# Substitutions in a nanobody against a Burkholderiales transcriptional regulator

The target is a transcriptional regulator from Burkholderiales, possibly a single domain of it: MEARDYVIALLGAGMTQAQIAEKTGMGQPTVSKVYRGEVADVLSRNYRRLQELHAEVVGDQKAPSEAAQA

The starting binder is a nanobody, numbered sequentially along its chain: QVQLQESGGGLVMTGGSLRLSCAVSGRISDTDWVAWFRQAPGKEREFVSGMFWSSGRTYSADSVKDRFTISRDKTKNTVYLQMNSLKPEDTAVYYCAALAPDYTEDSGEPIPKNYWGQGTQVTVSS

Predicted starting complex, target first:
Amino acid sequence: MEARDYVIALLGAGMTQAQIAEKTGMGQPTVSKVYRGEVADVLSRNYRRLQELHAEVVGDQKAPSEAAQA
Amino acid sequence: QVQLQESGGGLVMTGGSLRLSCAVSGRISDTDWVAWFRQAPGKEREFVSGMFWSSGRTYSADSVKDRFTISRDKTKNTVYLQMNSLKPEDTAVYYCAALAPDYTEDSGEPIPKNYWGQGTQVTVSS
Repeated sequence: MEARDYVIALLGAGMTQAQIAEKTGMGQPTVSKVYRGEVADVLSRNYRRLQELHAEVVGDQKAPSEAAQA
Repeated sequence: QVQLQESGGGLVMTGGSLRLSCAVSGRISDTDWVAWFRQAPGKEREFVSGMFWSSGRTYSADSVKDRFTISRDKTKNTVYLQMNSLKPEDTAVYYCAALAPDYTEDSGEPIPKNYWGQGTQVTVSS
């Protein structure tokens, strides 16, 4: 899974961009750019934080192992 | 812009099954994610199960992942929630939701927006 996919699932689960930014330590403009596809890569720590938040919010079904391929 | 309409709620006995439907209309091709949420009386709305529209990949909350399955019929633009082995704690209003870009901004930048159905009541009796 790409960083954009994690952001989409978190937004779809009811989080706001501001909440994603707060929980991951990313800037809100960065979260917005990821959603829009304007960021091709994120720092490895931000990707990991997105992955961890996704598992917490929507469960860990298939997400961590598939996300590790990036 | 998308519109969502839920159906299939009702009263069911503990251990029973129920299938909810969510008809999706409007700008369906732009949809990022479709999901089910629920809200029990006096509690906050919680995520139940969701699906990426393009890939069909799904996720479910740990509390329901063994019992609930999200699916879709792309020819009918309908998303389903199959609920099995129902428990009294599953009693809630179930909402269908979609994440899709909103292009009504003057800037032309797509902003993610959640779209919600009106909800359908599911009641599980003991």

All structures and binding outcomes here come from computation rather than experiment.

## Trial 1: Tyr59→Asn

Binder Tyr59, in CDR2, packs against target Met1, His54 and Gln61. Tyr59→Asn is expected to raise affinity, and the variant becomes the incumbent, the best design so far.

Asn59 touches target Val58 and Gln61 and hydrogen-bonds to the backbone of Gly59 and Asp60. Binder Thr58 and Ser60 gain backbone hydrogen bonds to target Lys62 and Val58, respectively. The small amide probably lets this target loop settle alongside CDR2.

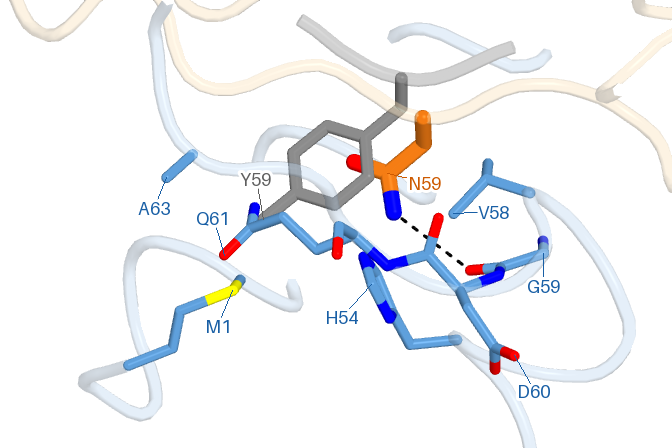
Tyr59→Asn near target Met1, His54 and Val58 to Gln61, with the old side chain gray, the new one orange and target residues blue. The close-ups each come from a single predicted structure, whose polar contacts are dashed; the text goes by what most predictions agree on, which may be fewer bonds.

## Trial 2: Arg57→Asn + Asn114→Lys

Binder Arg57, in CDR2, rests on target Gln61 and Pro64, while Asn114, in CDR3, hydrogen-bonds to the backbone of target Leu11. After these substitutions, the binder is predicted to bind far more loosely. No reliable pose emerges, and this trial cannot divide the blame.

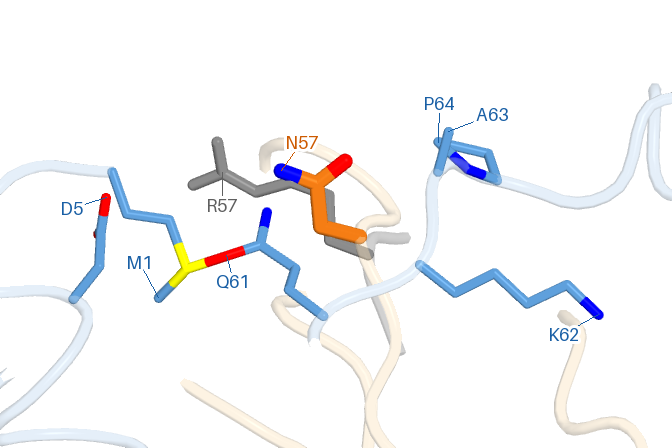
Arg57→Asn near target Met1, Gln61 and Pro64.

## Trial 3: Asn114→Phe

Here only binder Asn114, the partner of target Leu11, changes. The variant is predicted to be a much weaker binder than the incumbent. Its placement is uncertain, but phenylalanine cannot replace the amide's hydrogen bond and may crowd the target helix.

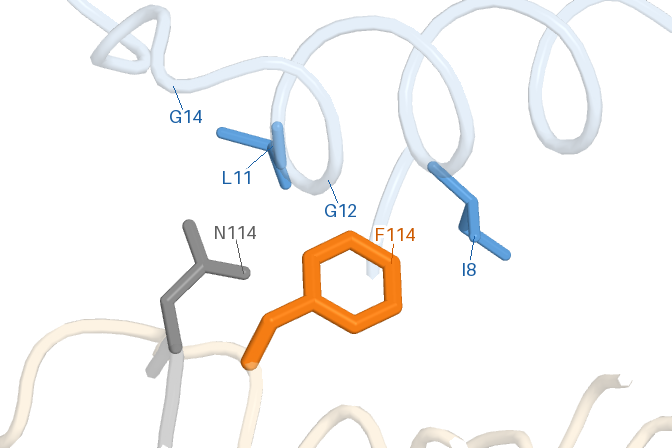
Asn114→Phe near target Leu11 and Gly12.

## Trial 4: Glu109→Asp + Asn114→Ser

Binder Glu109, in CDR3, forms a salt bridge with target Arg36 but lies near the like-charged Glu38. Shortening both it and Asn114 is likely a setback.

Asp109 keeps both the attraction and the repulsion, whereas Ser114 only grazes target Leu11. Binder Phe47, Ser60 and Pro112 also lose contacts. Serine may be too short for the hydrogen bond, though neither substitution is isolated.

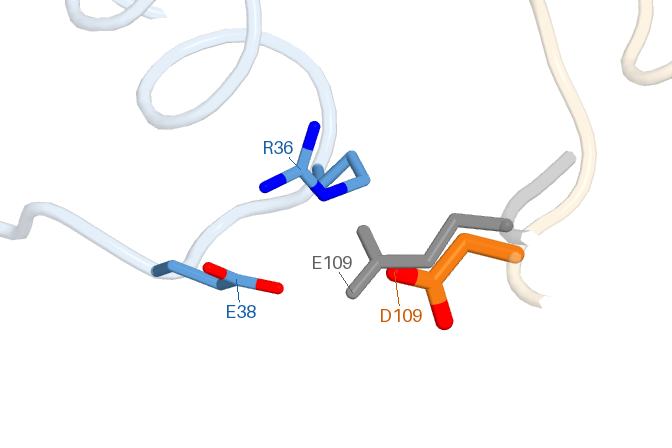
Glu109→Asp near target Arg36 and Glu38.

## Trial 5: Asn114→Lys

Lysine alone now replaces the binder's amide at target Leu11. This is expected to lower affinity sharply.

Lys114 instead packs on target Gly12 and hydrogen-bonds to its backbone, and binder Trp33 gains contact with target Ile8. These contacts do not explain so large a loss; asparagine's particular length and shape may matter. This substitution could by itself account for trial 2.

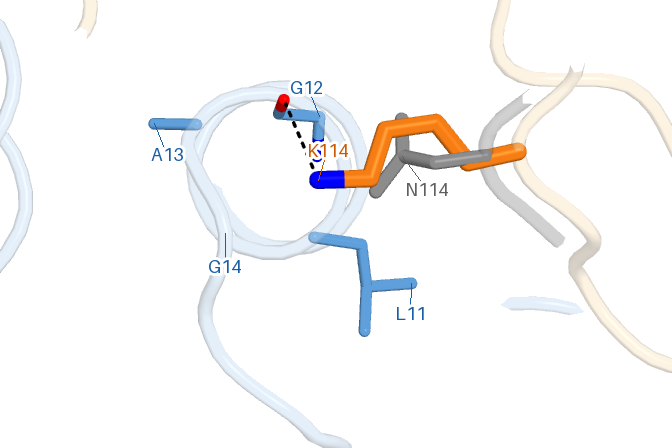
Asn114→Lys near target Leu11 to Gly14.

## Trial 6: Leu99→Ser

Binder Leu99, in CDR3, packs against Ile8, Leu11 and Gly12 on the target's first helix. With serine, the binder is expected to bind far more loosely, and no dependable pose is found. Glycine leaves room on a helix face for a partner's side chain, and serine is probably too small and polar to fill it.

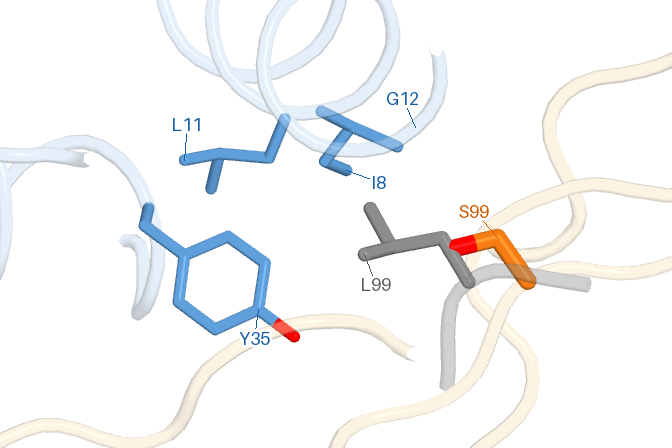
Leu99→Ser near target Ile8, Leu11 and Gly12.

## Trial 7: Phe52→Asn + Asn114→Met

Binder Phe52, in CDR2, covers target Met1, Asp5, Ile8 and Ala9, and Asn114 bonds to target Leu11. The variant is predicted to be a far weaker binder and has no settled pose. Losing either the aromatic packing or the amide could be responsible.

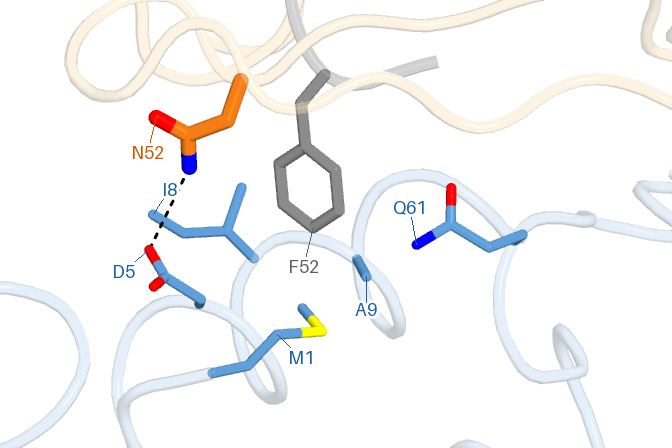
Phe52→Asn near target Met1, Asp5, Ile8 and Ala9.

## Trial 8: Leu99→Asn

Asparagine replaces the binder leucine that meets target Ile8, Leu11 and Gly12. This is likely a major setback, and the model cannot place the variant reliably. Because asparagine approaches leucine in size, the patch seems to need nonpolar character as well as volume.

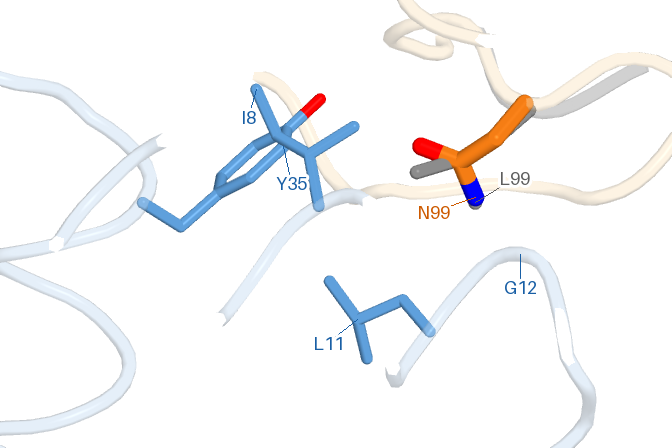
Leu99→Asn near target Ile8, Leu11 and Gly12.

## Trial 9: Ser55→Asp + Leu99→Asp

Binder Ser55, in CDR2, only brushes target Pro64, while Leu99 sits on the first helix. The pair is expected to lower affinity greatly and yields no trustworthy pose. Burying a carboxylate at 99 is the likelier cause, given the earlier polar replacements there.

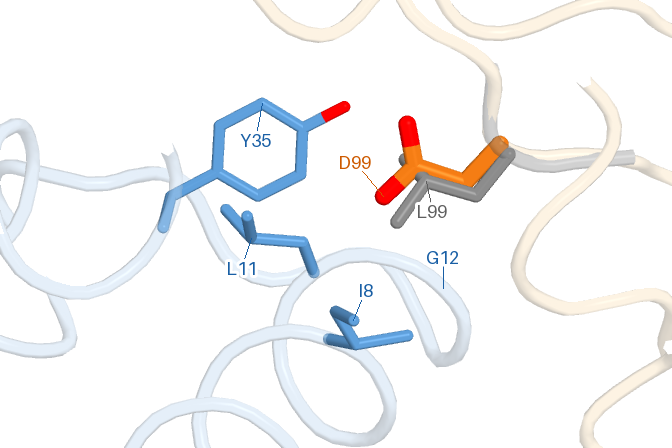
Leu99→Asp, laid onto the incumbent's pose, near target Ile8, Leu11 and Gly12.

## Trial 10: Leu99→Ile + Asn114→Phe

Both original binder residues contact target Leu11. After these substitutions, the binder is predicted to bind far more loosely, with its position unresolved. Isoleucine keeps the nonpolar character but branches closer to the backbone. Its fit cannot be judged, because Asn114→Phe alone already brings a large predicted loss.

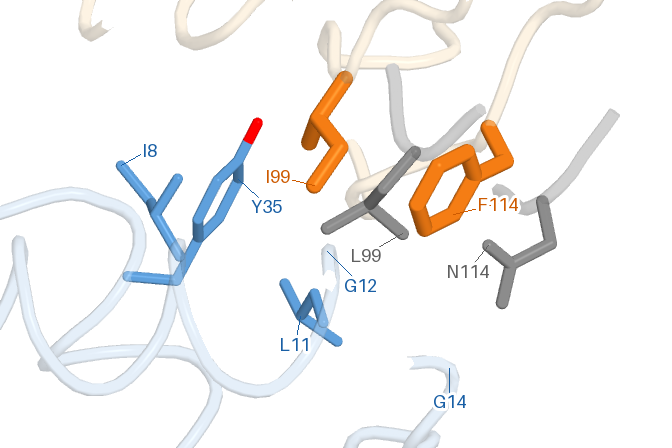
Leu99→Ile + Asn114→Phe near target Ile8, Leu11 and Gly12.

## Trial 11: Gly56→Asp + Pro101→Phe

Binder Gly56, in CDR2, and Pro101, in CDR3, lightly touch target Pro64 and Tyr35, respectively. The variant is modelled as a much weaker binder, without a credible pose. Such faint contacts explain little, but glycine and proline often shape loops, and either loop may be disturbed.

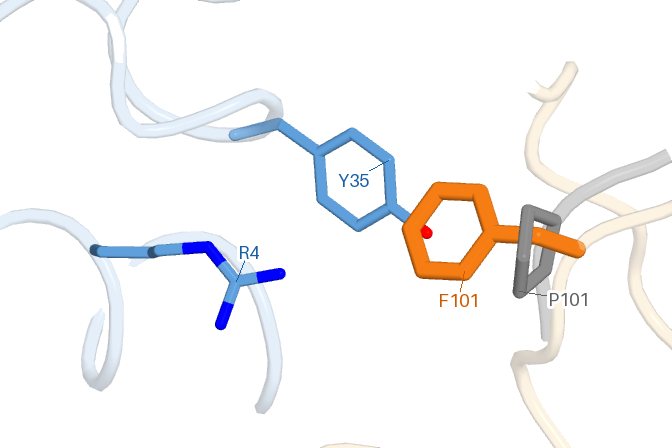
Pro101→Phe, laid onto the incumbent's pose, near target Arg4 and Tyr35.

## Trial 12: Asn59→Tyr + Asn114→Ile

Both binder asparagines hydrogen-bond to target backbone, Asn59 at Gly59 and Asp60, and Asn114 at Leu11. Replacing them is likely a severe setback, and no clear pose results. The pair undoes trial 1 and removes the amide at 114, so both changes plausibly contribute.

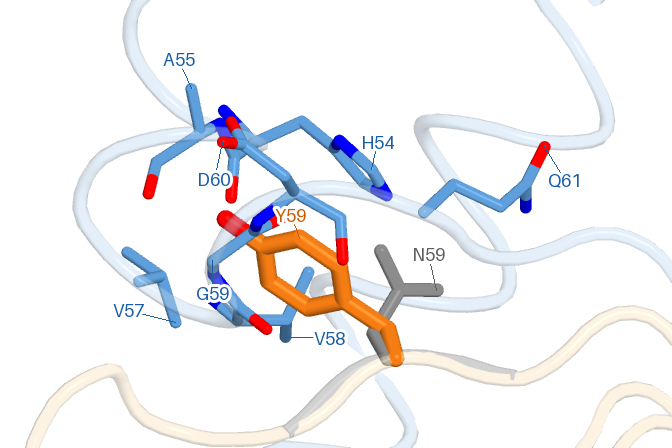
Asn59→Tyr, laid onto the incumbent's pose, near target His54 and Val58 to Gln61.

## Trial 13: Phe52→Arg + Glu109→Arg

Binder Phe52 packs on the start of the target's first helix, and Glu109 pairs with target Arg36. The arginines are expected to lower affinity steeply, and the pose is indeterminate. Charge at 52 may spoil packing on target Ile8, while Arg109 could repel Arg36; the effects cannot be separated.

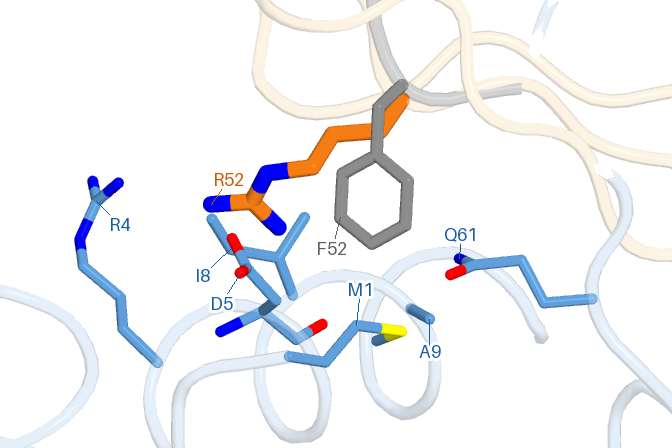
Phe52→Arg, laid onto the incumbent's pose, near target Met1, Asp5, Ile8 and Ala9.

## Trial 14: Pro101→Ile

Binder Pro101 makes only glancing contact with target Tyr35. After Pro101→Ile, the binder is predicted to bind more loosely.

Ile101 touches Tyr35 just as lightly, while binder Glu109 loses its packing on target Arg36 and Phe47 leaves target Ala13. These distant changes suggest that proline holds CDR3 in shape.

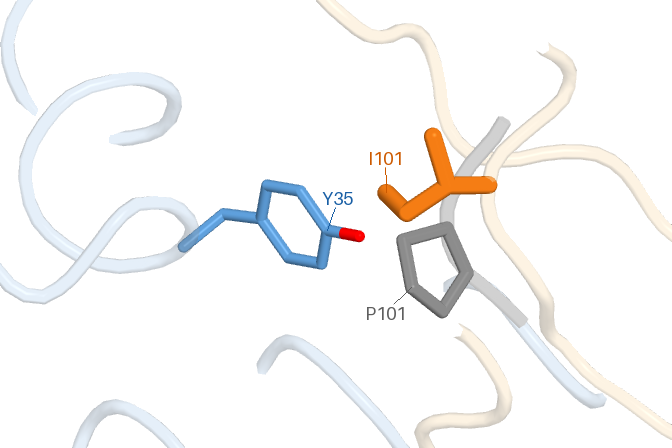
Pro101→Ile near target Tyr35.

## Trial 15: Arg57→Ile + Glu109→Leu

Binder Arg57 lies on target Gln61 and Pro64, and Glu109 sits by target Arg36 and Glu38. The variant is predicted to be a stronger binder and becomes the incumbent.

Ile57 keeps arginine's packing partners. Leu109 still packs on Arg36, shedding both the salt bridge and the repulsion from Glu38. Target Asp60 exchanges its hydrogen bond with binder Asn59 for one with Ser60, and now lies near binder Lys65 and the like-charged Asp62. Nonpolar packing may serve these sites without the cost of stripping water from charges, though the credit belongs to the pair.

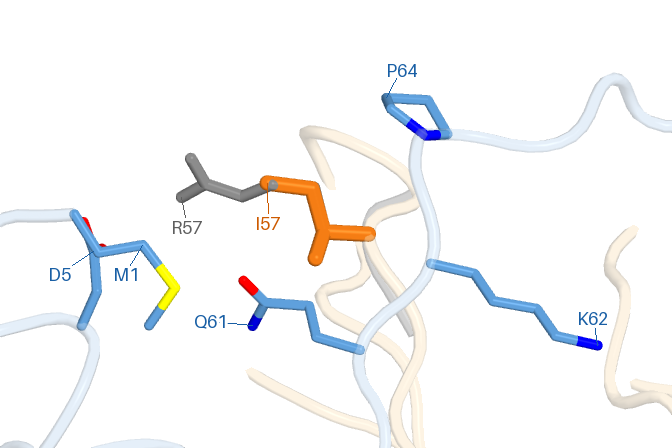
Arg57→Ile near target Met1, Gln61 and Pro64.

## Trial 16: Thr58→Tyr + Pro101→Asp

Binder Thr58 pairs backbone to backbone with target Lys62, and Pro101 skims target Tyr35. Changing both is likely a setback.

Tyr58 keeps the backbone bond and packs on target Lys62, Ala63 and Pro64, while Asp101 hydrogen-bonds to Tyr35. Binder Asn59 regains its bond to target Asp60, but Ser60 loses its backbone bonds. Those losses, or removal of the proline, may outweigh the gains.

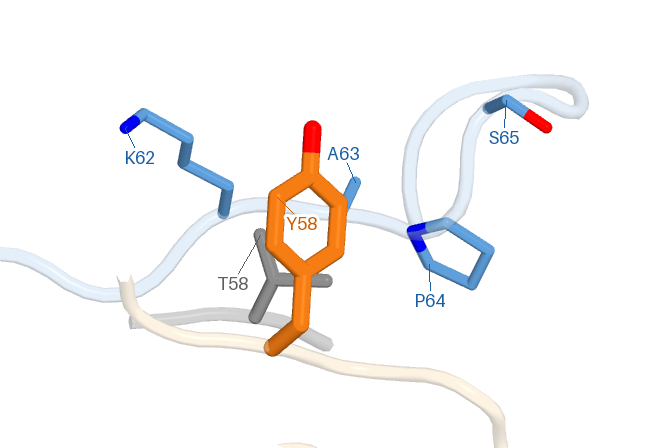
Thr58→Tyr near target Lys62, Ala63 and Pro64.

## Trial 17: Pro112→Tyr

Binder Pro112, in CDR3, nestles against target Leu11, Gln17 and Tyr35. Pro112→Tyr is expected to lower affinity greatly.

Tyr112 keeps Tyr35 and hydrogen-bonds to target Arg4, but abandons Leu11 and Gln17. The compact proline ring probably fits a recess that tyrosine cannot.

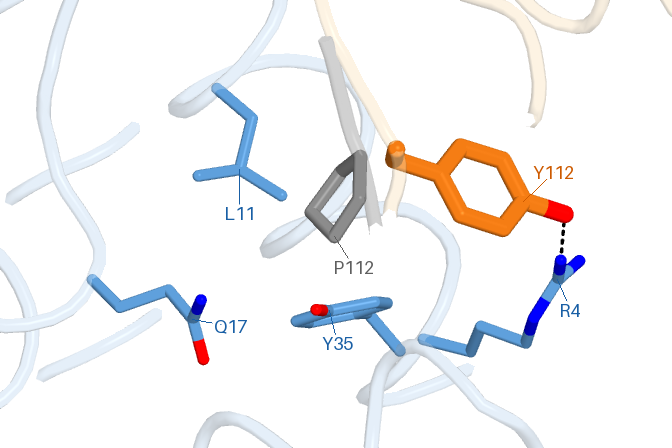
Pro112→Tyr near target Arg4, Leu11, Gln17 and Tyr35.

## Trial 18: Asp32→Leu + Thr58→Tyr

Binder Asp32, in CDR1, forms a salt bridge with target Arg4, hydrogen-bonds to Tyr35 and touches Ile8. Thr58 bonds to the backbone of target Lys62. After both substitutions, the binder is predicted to bind tighter, and it becomes the incumbent.

Leu32 makes no lasting target contact, while Tyr58 keeps the backbone bond and packs on Lys62. Binder Thr31, Trp33 and Ile57 gain packing on target Ile8, Ala13 and Met1, respectively, although Ser60 loses its backbone bonds and Phe47 leaves Ala13. A shift toward nonpolar packing may explain the gain. Since Tyr58 also appears in trial 16, it is no guarantee of improvement.

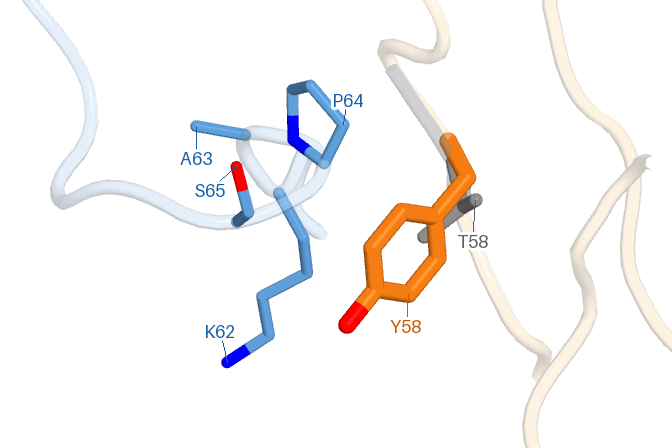
Thr58→Tyr near target Lys62, Ala63 and Pro64.

## Trial 19: Ile111→Trp

Binder Ile111, in CDR3, scarcely reaches target Tyr35. The tryptophan variant is predicted to be a far weaker binder.

Trp111 packs on target Leu11, Gln17, Ser32 and Tyr35, and binder Leu109 and Pro110 also gain contacts with Tyr35. The contacts do not account for the loss, though the large ring may strain the loop or compete with Pro112.

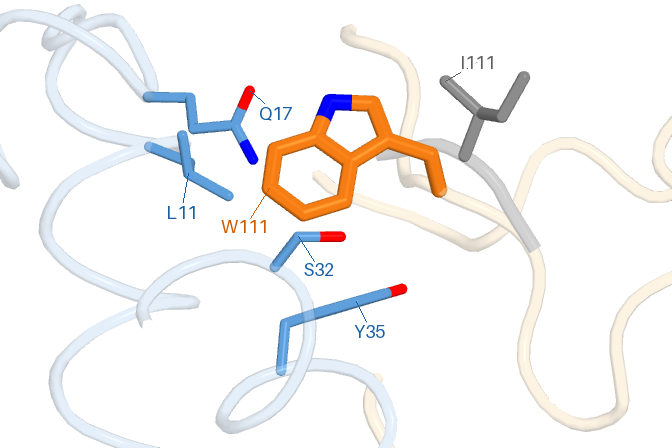
Ile111→Trp near target Leu11, Gln17, Ser32 and Tyr35.

## What the target wants from a binder

The best design comes from trial 18 and carries Asp32→Leu + Arg57→Ile + Thr58→Tyr + Tyr59→Asn + Glu109→Leu. It is predicted to bind far better than the start, with a confidently modelled interface.

Final sequence: QVQLQESGGGLVMTGGSLRLSCAVSGRISDTLWVAWFRQAPGKEREFVSGMFWSSGIYNSADSVKDRFTISRDKTKNTVYLQMNSLKPEDTAVYYCAALAPDYTEDSGLPIPKNYWGQGTQVTVSS

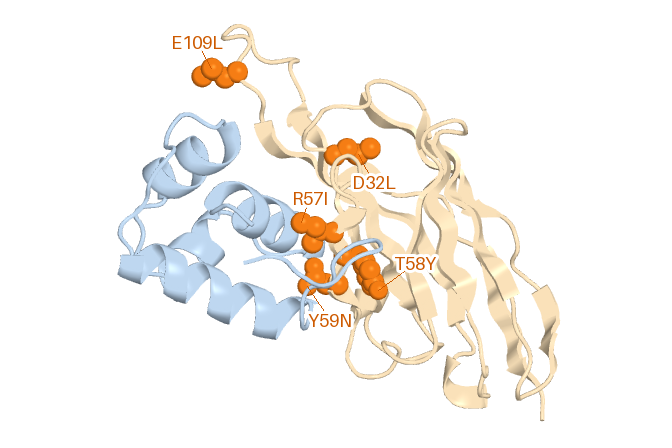
The final complex, with the target pale blue, the binder pale orange and side chains that differ from the start as orange spheres.

The predictions favor nonpolar coverage of the target's first helix, especially Ile8 to Ala13. Leucine at binder position 99 has the clearest support, with Trp33, Phe52 and framework Phe37 packing along the same helix. Along the target loop from Gly59 to Lys62, they favor a small amide at binder position 59 and backbone pairing at 58. Ile57, Tyr58, Leu109 and Leu32 are supported only in combination, but they suggest that salt bridges to target Arg4 and Arg36 are dispensable.

In CDR3, the predictions favor keeping both Pro101 and Pro112. They also favor Asn114, since every variant replacing it fares worse, although its hydrogen bond is not among the final design's modelled contacts. They disfavor polar residues at 99 and large aromatics at 111, 112 and 114, even where the added bulk makes new contacts.